Shaping a nanobody against a copper transport protein

The starting design is a 125-residue nanobody with no reliable placement on its target, a copper transport protein from Rhodobacterales. All structures and binding effects here are predicted by computation, not measured in a laboratory.

Target sequence: MKYLIATLATALSLSAAPAIAHGMLSGSEPTDGEVLTEAPEAVLLEFSEDLEPALSKVTVTDSTGAPVETAAPVTDEGANTLRLDLPEIAPGTYKVDWSVTSVDTHSTSGSYSFTLN

Starting nanobody: DVQLVESGGGLVQPGGSLRLSCAASGRTISNYIMGWFRQAPGKAREFVVAISGSGRTEDAVSLEGRFTISRDNAKNTVYLQINSLRPEDTAVYYCASARGLRLDLERFRENIEYWGQGTLVTVSS

In silico complex, binder last:
Amino acid sequence: MKYLIATLATALSLSAAPAIAHGMLSGSEPTDGEVLTEAPEAVLLEFSEDLEPALSKVTVTDSTGAPVETAAPVTDEGANTLRLDLPEIAPGTYKVDWSVTSVDTHSTSGSYSFTLN
Amino acid sequence: DVQLVESGGGLVQPGGSLRLSCAASGRTISNYIMGWFRQAPGKAREFVVAISGSGRTEDAVSLEGRFTISRDNAKNTVYLQINSLRPEDTAVYYCASARGLRLDLERFRENIEYWGQGTLVTVSS
């Protein structure tokens, strides 16, 4: 992943810096800003630390702000990853909001988007 | 412990088709990059095709689309469909698994954690 450096945050800004916060999103598929021509089967998130999946949430909303109905995210042997299975989704832009708790009990959150044509 | 077990290899005629399977245990394949490599006698192991956890695929351009990866997450199994077989496709075919989300072939190659034992495909000349 190209680095995403978070600097000191204000209310609506995300800081990117060499200083890595615990539980940082280190990768995703779809990636932030990605434009797809085929609907993905899932959203996959990778984090810099192992997670407590029962304390972690991932939500997807469409361009109208309506939630996409999903089950809870899961992790498997990749305790630093979350998989959120998606139903069939229509073309449009989607926002992914994530809130995770790492095994060291720190919680972090963020968001990104992708577009399905 | 993770195991990848390939099957379906054998002797085939040129122009034929073959489907290989890779059954995984100890790892849920839908959260990982899964891929196929092959090694012909006296050659380096080379990339064939891979599938990401979200279902996106990439294949080696030199193989002209004759190799298609698919998977069945309920069976925790990945497949390789090989069409229009040629004698140069004779090789041992290996299943591989790596962490990572984005299907970046250089990162995939560098981060493979598990290999299968391989299954031999022989295309008669």

Each mutant is built from, and compared with, the best design so far, called the parent. Residues belong to the binder unless marked as the target's, and each chain is numbered sequentially rather than by an antibody scheme.

1. The first swap is Gly53 to Ser in CDR2, with no established contacts to start from. It is expected to weaken binding. The mutant's placement is also uncertain, so contacts offer no explanation, and the parent stays.

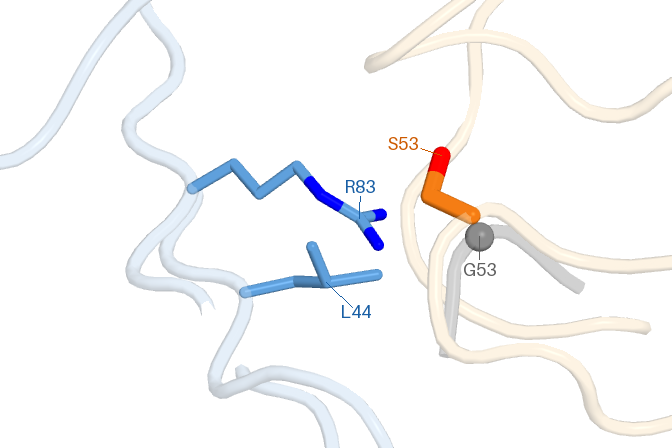
Gly53 to Ser, with the old residue in gray, the new in orange, and target Leu44 and Arg83 in blue. These views use one predicted model apiece and draw its polar contacts as dashes; the text goes by what most predictions agree on, which may be fewer bonds.

2. Ser54 to Lys changes the next CDR2 residue, likewise without known partners. The mutant is predicted to underperform the parent. It finds no dependable position either, leaving the cause open.

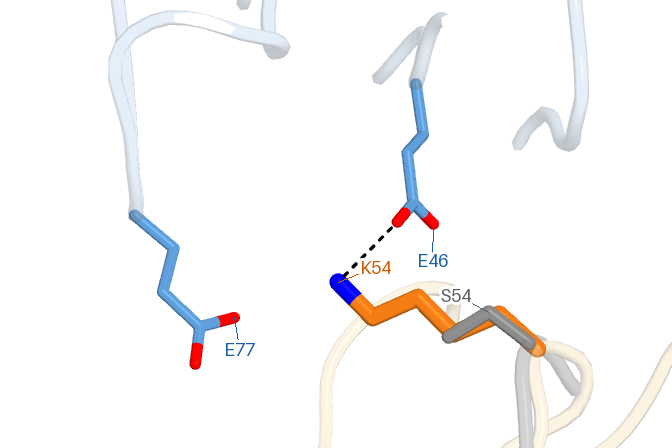
Ser54 to Lys with target Glu46 and Glu77, the old binder laid onto the new pose.

3. Arg102 to Gln removes a positive charge from CDR3, whose contacts are still undefined. The prediction is a large improvement, and this mutant becomes the parent. The binder now settles on a patch of strands and loops rich in acidic residues. Gln102 only grazes target Thr31, so the benefit may come from shedding a long side chain that fits poorly.

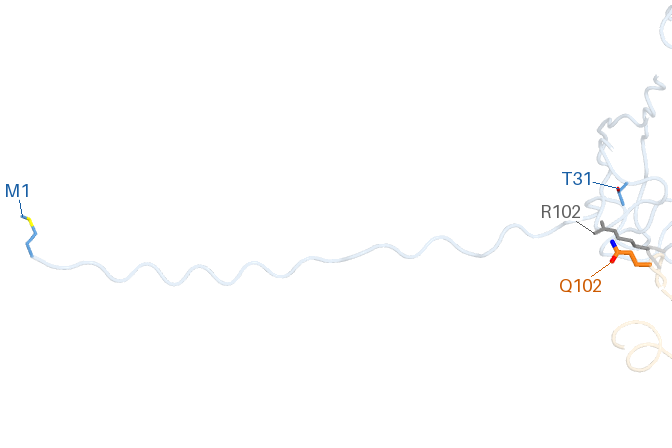
Arg102 to Gln with target Met1 and Thr31.

4. Leu101 to Phe enlarges a CDR3 residue lying against target Gly27, Ser28, Leu44, Leu45 and Glu46. The change decreases predicted affinity. Phe trades target Gly27 and Ser28 for target Thr81, and CDR1 loses hydrogen bonds while CDR2 gains others. The ring probably fits this strand surface less well than leucine does.

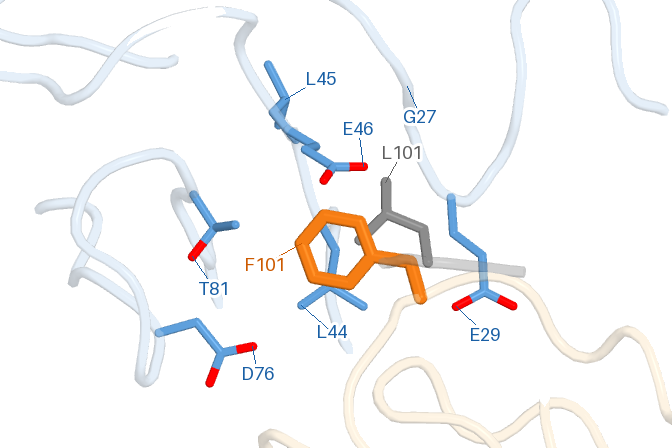
Leu101 to Phe with target Gly27, Leu44, Leu45, Glu46 and Thr81.

5. Ser54 to Met replaces a hydroxyl that hydrogen-bonds to target Glu29. The computed outcome is no real change in binding, and Ser stays. Met rests against target Glu29, Pro30 and Pro40, and its backbone bonds to that of target Glu41. These gains may offset the lost hydrogen bond and lost CDR3 contacts, including Arg99's salt bridge to target Asp50.

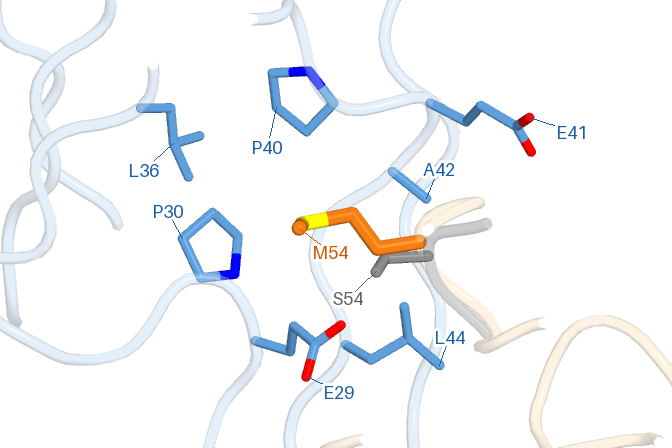
Ser54 to Met with target Glu29, Pro30, Pro40 and Glu41.

6. Asn31 to Asp alters a CDR1 residue that bonds to the backbone of target Val74 and leans on target Arg83. The prediction reads as a large loss for binding. No reliable placement survives, plausibly because the new negative charge is repelled by target Asp76 and cannot donate the backbone hydrogen bond.

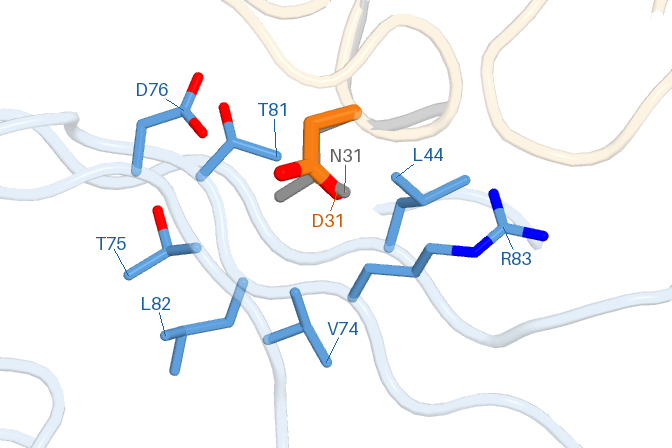
Asn31 to Asp, overlaid on the parent's pose, with target Val74, Asp76 and Arg83.

7. This mutant combines Thr28 to Arg in CDR1 with Ser52 to Arg and Ser54 to Tyr in CDR2. Thr28 hydrogen-bonds to target Asp76, while Ser52 brushes target Glu29 and Ser54 bonds to it. The trio is expected to weaken binding greatly. The placement becomes uncertain. Bulk may outweigh any attraction to the acidic surface, but no single swap can be blamed.

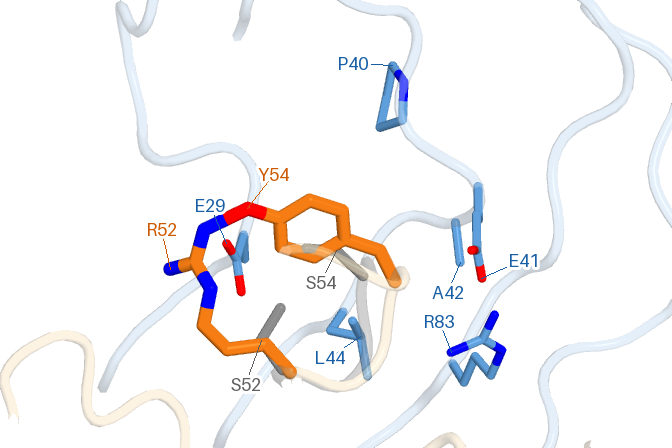
Ser54 to Tyr and Ser52 to Arg, overlaid on the parent's pose, with target Glu29, Glu41 and Arg83.

8. Asn31 to Thr revisits the residue touching target Val74 and Arg83. The mutant is predicted to outbind the parent and replaces it. Thr gives up the backbone hydrogen bond and nestles against target Thr81 and Arg83. That bond is therefore dispensable, which suggests that Asp suffers mainly from its charge and that compact, neutral packing suits this spot.

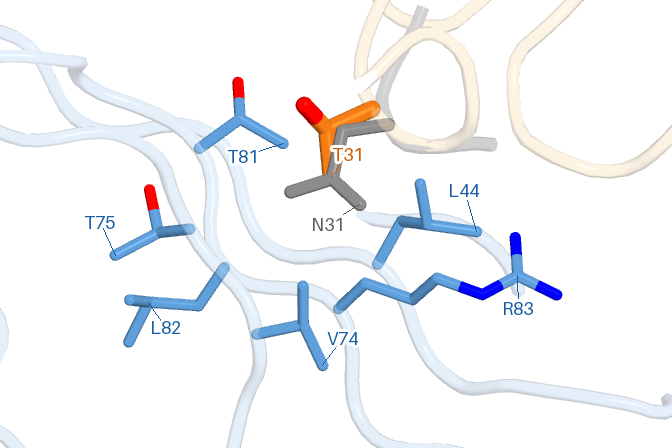
Asn31 to Thr with target Val74, Thr81 and Arg83.

9. Arg27 to Asn shortens a CDR1 residue that only skims target Asp76. The prediction shows essentially no change from the parent, which stays. Asn contacts target Glu77 and bonds to its backbone. Ser30 and Thr31 gain hydrogen bonds to target Asp76 as Tyr32 and the Thr28 backbone lose theirs, apparently an even trade.

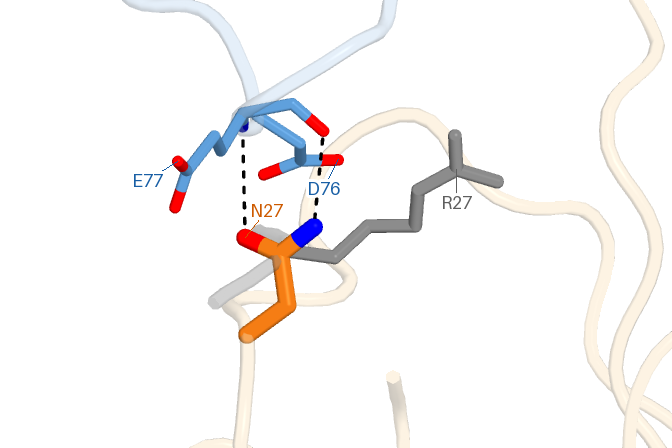
Arg27 to Asn with target Asp76 and Glu77.

10. Arg27 to Phe puts a ring at the same glancing contact with target Asp76. The change sharply decreases modelled affinity. Phe hardly engages the target, while Tyr32 loses its bond to target Asp76 and Arg99 its salt bridge. The ring may disturb neighbouring loops, though each loss is tolerated in other mutants.

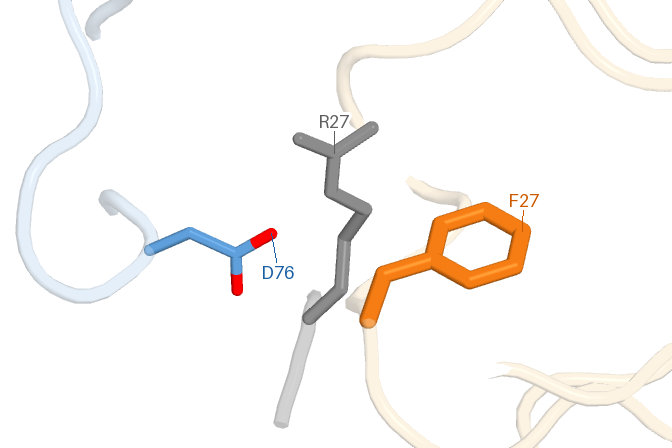
Arg27 to Phe with target Asp76.

11. Arg27 to Leu tries a smaller hydrophobic group beside target Asp76. The computed outcome is about the same binding, so Arg stays. Leu also makes little contact, while Thr28 gains packing with target Val74 and Arg99 a bond to the backbone of target Gly78. Position 27 seems not to need a charge, so Phe's trouble is more likely its shape.

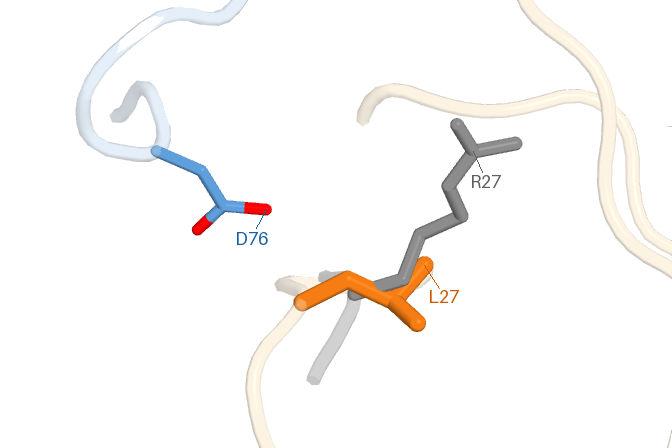
Arg27 to Leu with target Asp76.

12. Arg99 to Thr replaces the CDR3 residue that forms a salt bridge with target Asp50. This counts as a predicted loss for binding. Thr makes no lasting contact, probably for lack of reach, and new links from Ser54 and framework Arg71 to target Glu41 do not appear to compensate.

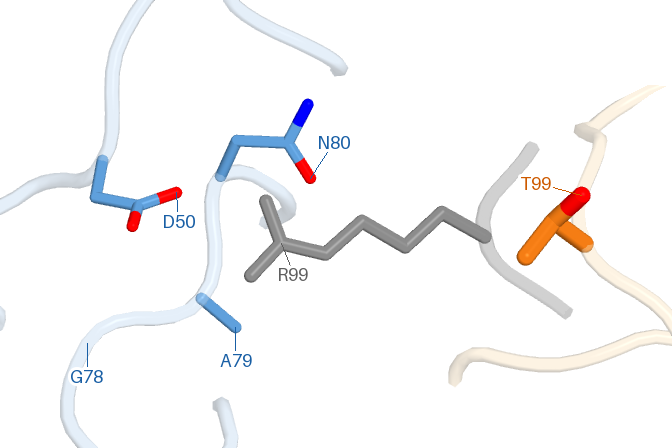
Arg99 to Thr with target Asp50, Gly78, Ala79 and Asn80.

13. Leu101 to Phe returns in the parent carrying Thr31, where Leu covers target Gly27, Ser28, Glu29, Leu44 and Glu46. The swap is expected to weaken binding greatly. Phe touches the same residues, so the contacts do not explain the drop, although a poorer fit of the ring would account for both attempts.

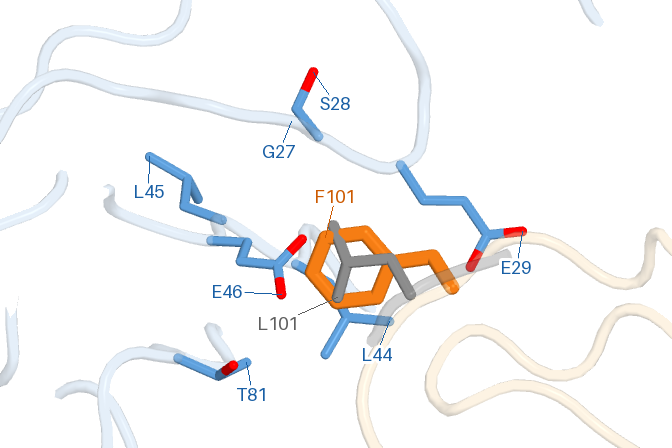
Leu101 to Phe with target Gly27, Ser28, Glu29, Leu44 and Glu46.

14. Gly100 to Ala adds a methyl group where CDR3 just brushes target Glu46. The mutant is predicted to fall far short of the parent. Ala holds no steady contact, and the CDR1 bonds around target Asp76 rearrange. The loop may need a backbone shape that glycine adopts more easily.

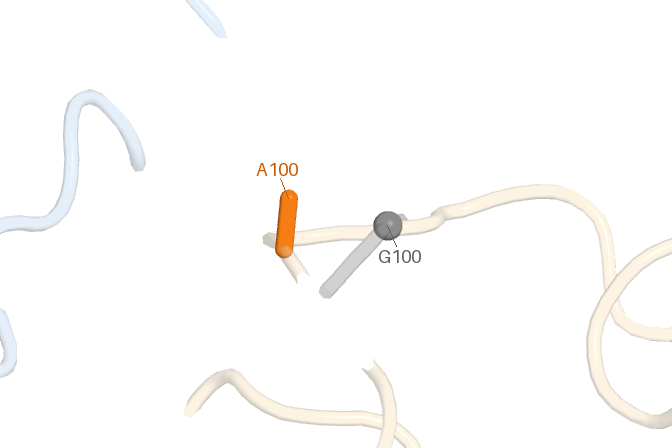
Gly100 to Ala, the old binder laid onto the new pose, with no target residue near enough to draw.

15. Gly26 to Leu, Gly53 to Lys and Arg99 to Asn alter all three CDRs. Gly26 grazes target Asp76, the Gly53 backbone bonds to target Arg83, and Arg99 pairs with target Asp50. The prediction is a large regression. The binder loses its defined placement. Lysine near target Arg83 could be repelled, but the three effects cannot be separated.

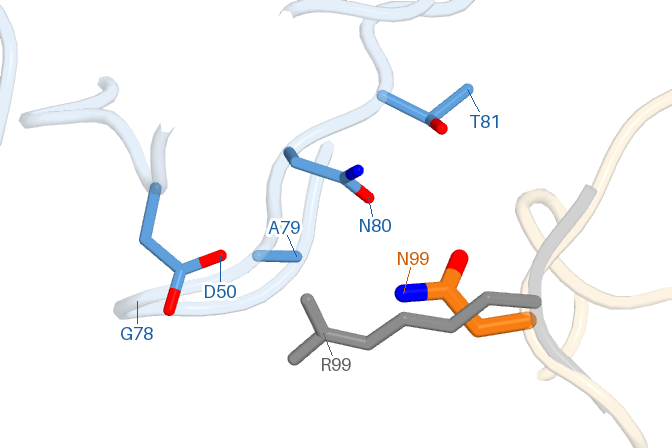
Arg99 to Asn, overlaid on the parent's pose, with target Asp50, Gly78 and Thr81.

16. Arg99 to Glu reverses the charge paired with target Asp50. The change decreases predicted affinity. Like Thr, Glu finds no stable partner, and Ser54 and Arg71 again link to target Glu41. Both results suggest that arginine's length and positive charge are useful here.

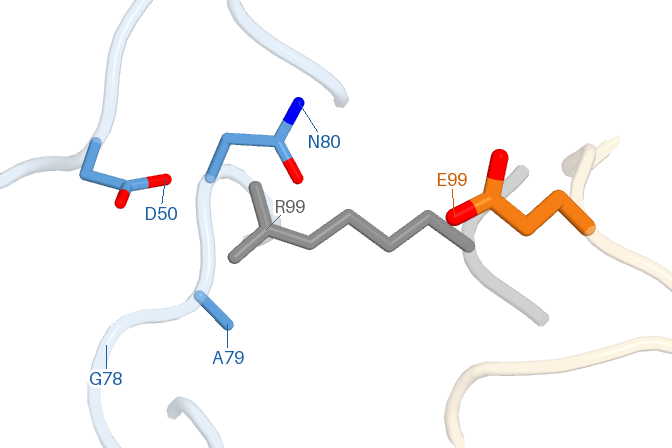
Arg99 to Glu with target Asp50, Gly78, Ala79 and Asn80.

17. Arg27 to Asn and Ser30 to Asn in CDR1 join Asn111 to Gly in CDR3. Arg27 skims target Asp76, Ser30 touches target Arg83 and bonds to it through the backbone, and Asn111 has no steady partner. The computed outcome is a gain in binding, and all three swaps are kept. Asn27 bonds to the backbone of target Glu77. Asn30 rests on target Val74 and bonds to target Asp76, Arg83 and the Thr75 backbone, while Gly111 has no lasting contact. Thr31 gains bonds to target Asp76 as Tyr32 and the Thr28 backbone lose theirs, and Arg99's salt bridge goes. The richer CDR1 network is a plausible cause, but Asn27 alone changes little and the other swaps are not tested separately.

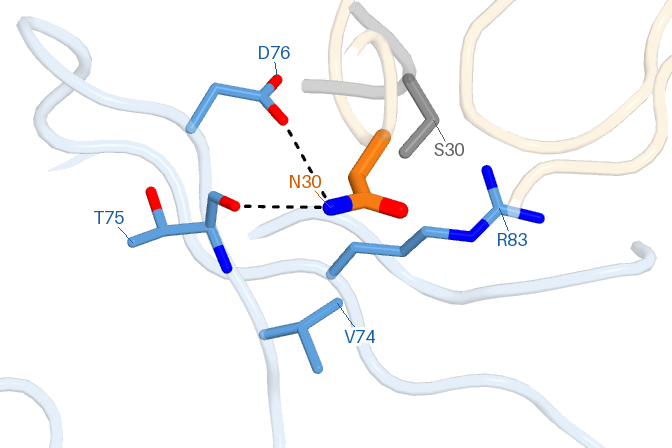
Ser30 to Asn with target Val74, Thr75, Asp76 and Arg83.

The best design overall is mutant 17, carrying Arg27 to Asn, Ser30 to Asn, Asn31 to Thr, Arg102 to Gln and Asn111 to Gly. It is predicted to bind far better than the start, with moderate confidence in the modelled interface.

Final nanobody: DVQLVESGGGLVQPGGSLRLSCAASGNTINTYIMGWFRQAPGKAREFVVAISGSGRTEDAVSLEGRFTISRDNAKNTVYLQINSLRPEDTAVYYCASARGLQLDLERFREGIEYWGQGTLVTVSS

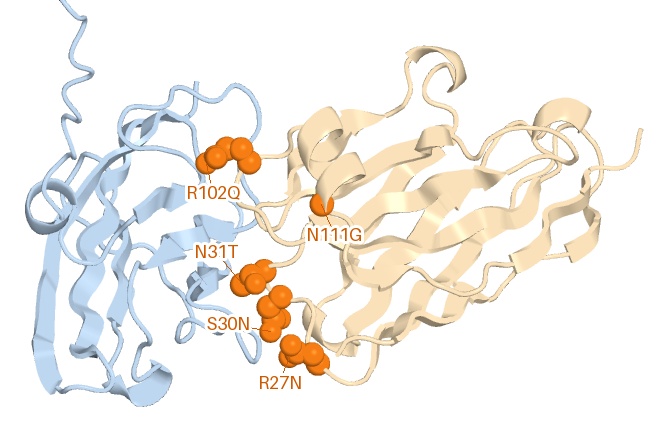
The final complex, with the target pale blue, the binder pale orange and side chains that differ from the start as orange spheres.

Against this target, the predictions favor compact, neutral, polar side chains in CDR1. Asn27, Thr28, Asn30 and Thr31 hydrogen-bond to the target loop from Thr75 to Glu77, and Tyr32 lies against target Asp76. In CDR2, the Gly53 backbone holds target Arg83, Ser54 bonds to target Glu29 and Glu41, and Arg56 forms salt bridges with target Glu29 and Glu34. Met is also tolerated at position 54.

In CDR3, they favor a long Arg at 99, which in the final model reaches the backbone of target Gly78, followed by a flexible Gly at 100. Position 101 suits an aliphatic Leu against the target's strands, and 102 a neutral Gln, which ends up bonding to target Glu29 and the backbone of target Ser28.

The predictions argue against Phe at binder positions 27 or 101, negative charge at 31 or 99, and several bulky replacements of small interface residues at once. Although the site is acidic, positive charge is no general remedy: every mutant that adds Lys or Arg is predicted to bind less well, and the largest predicted gain comes from replacing Arg102.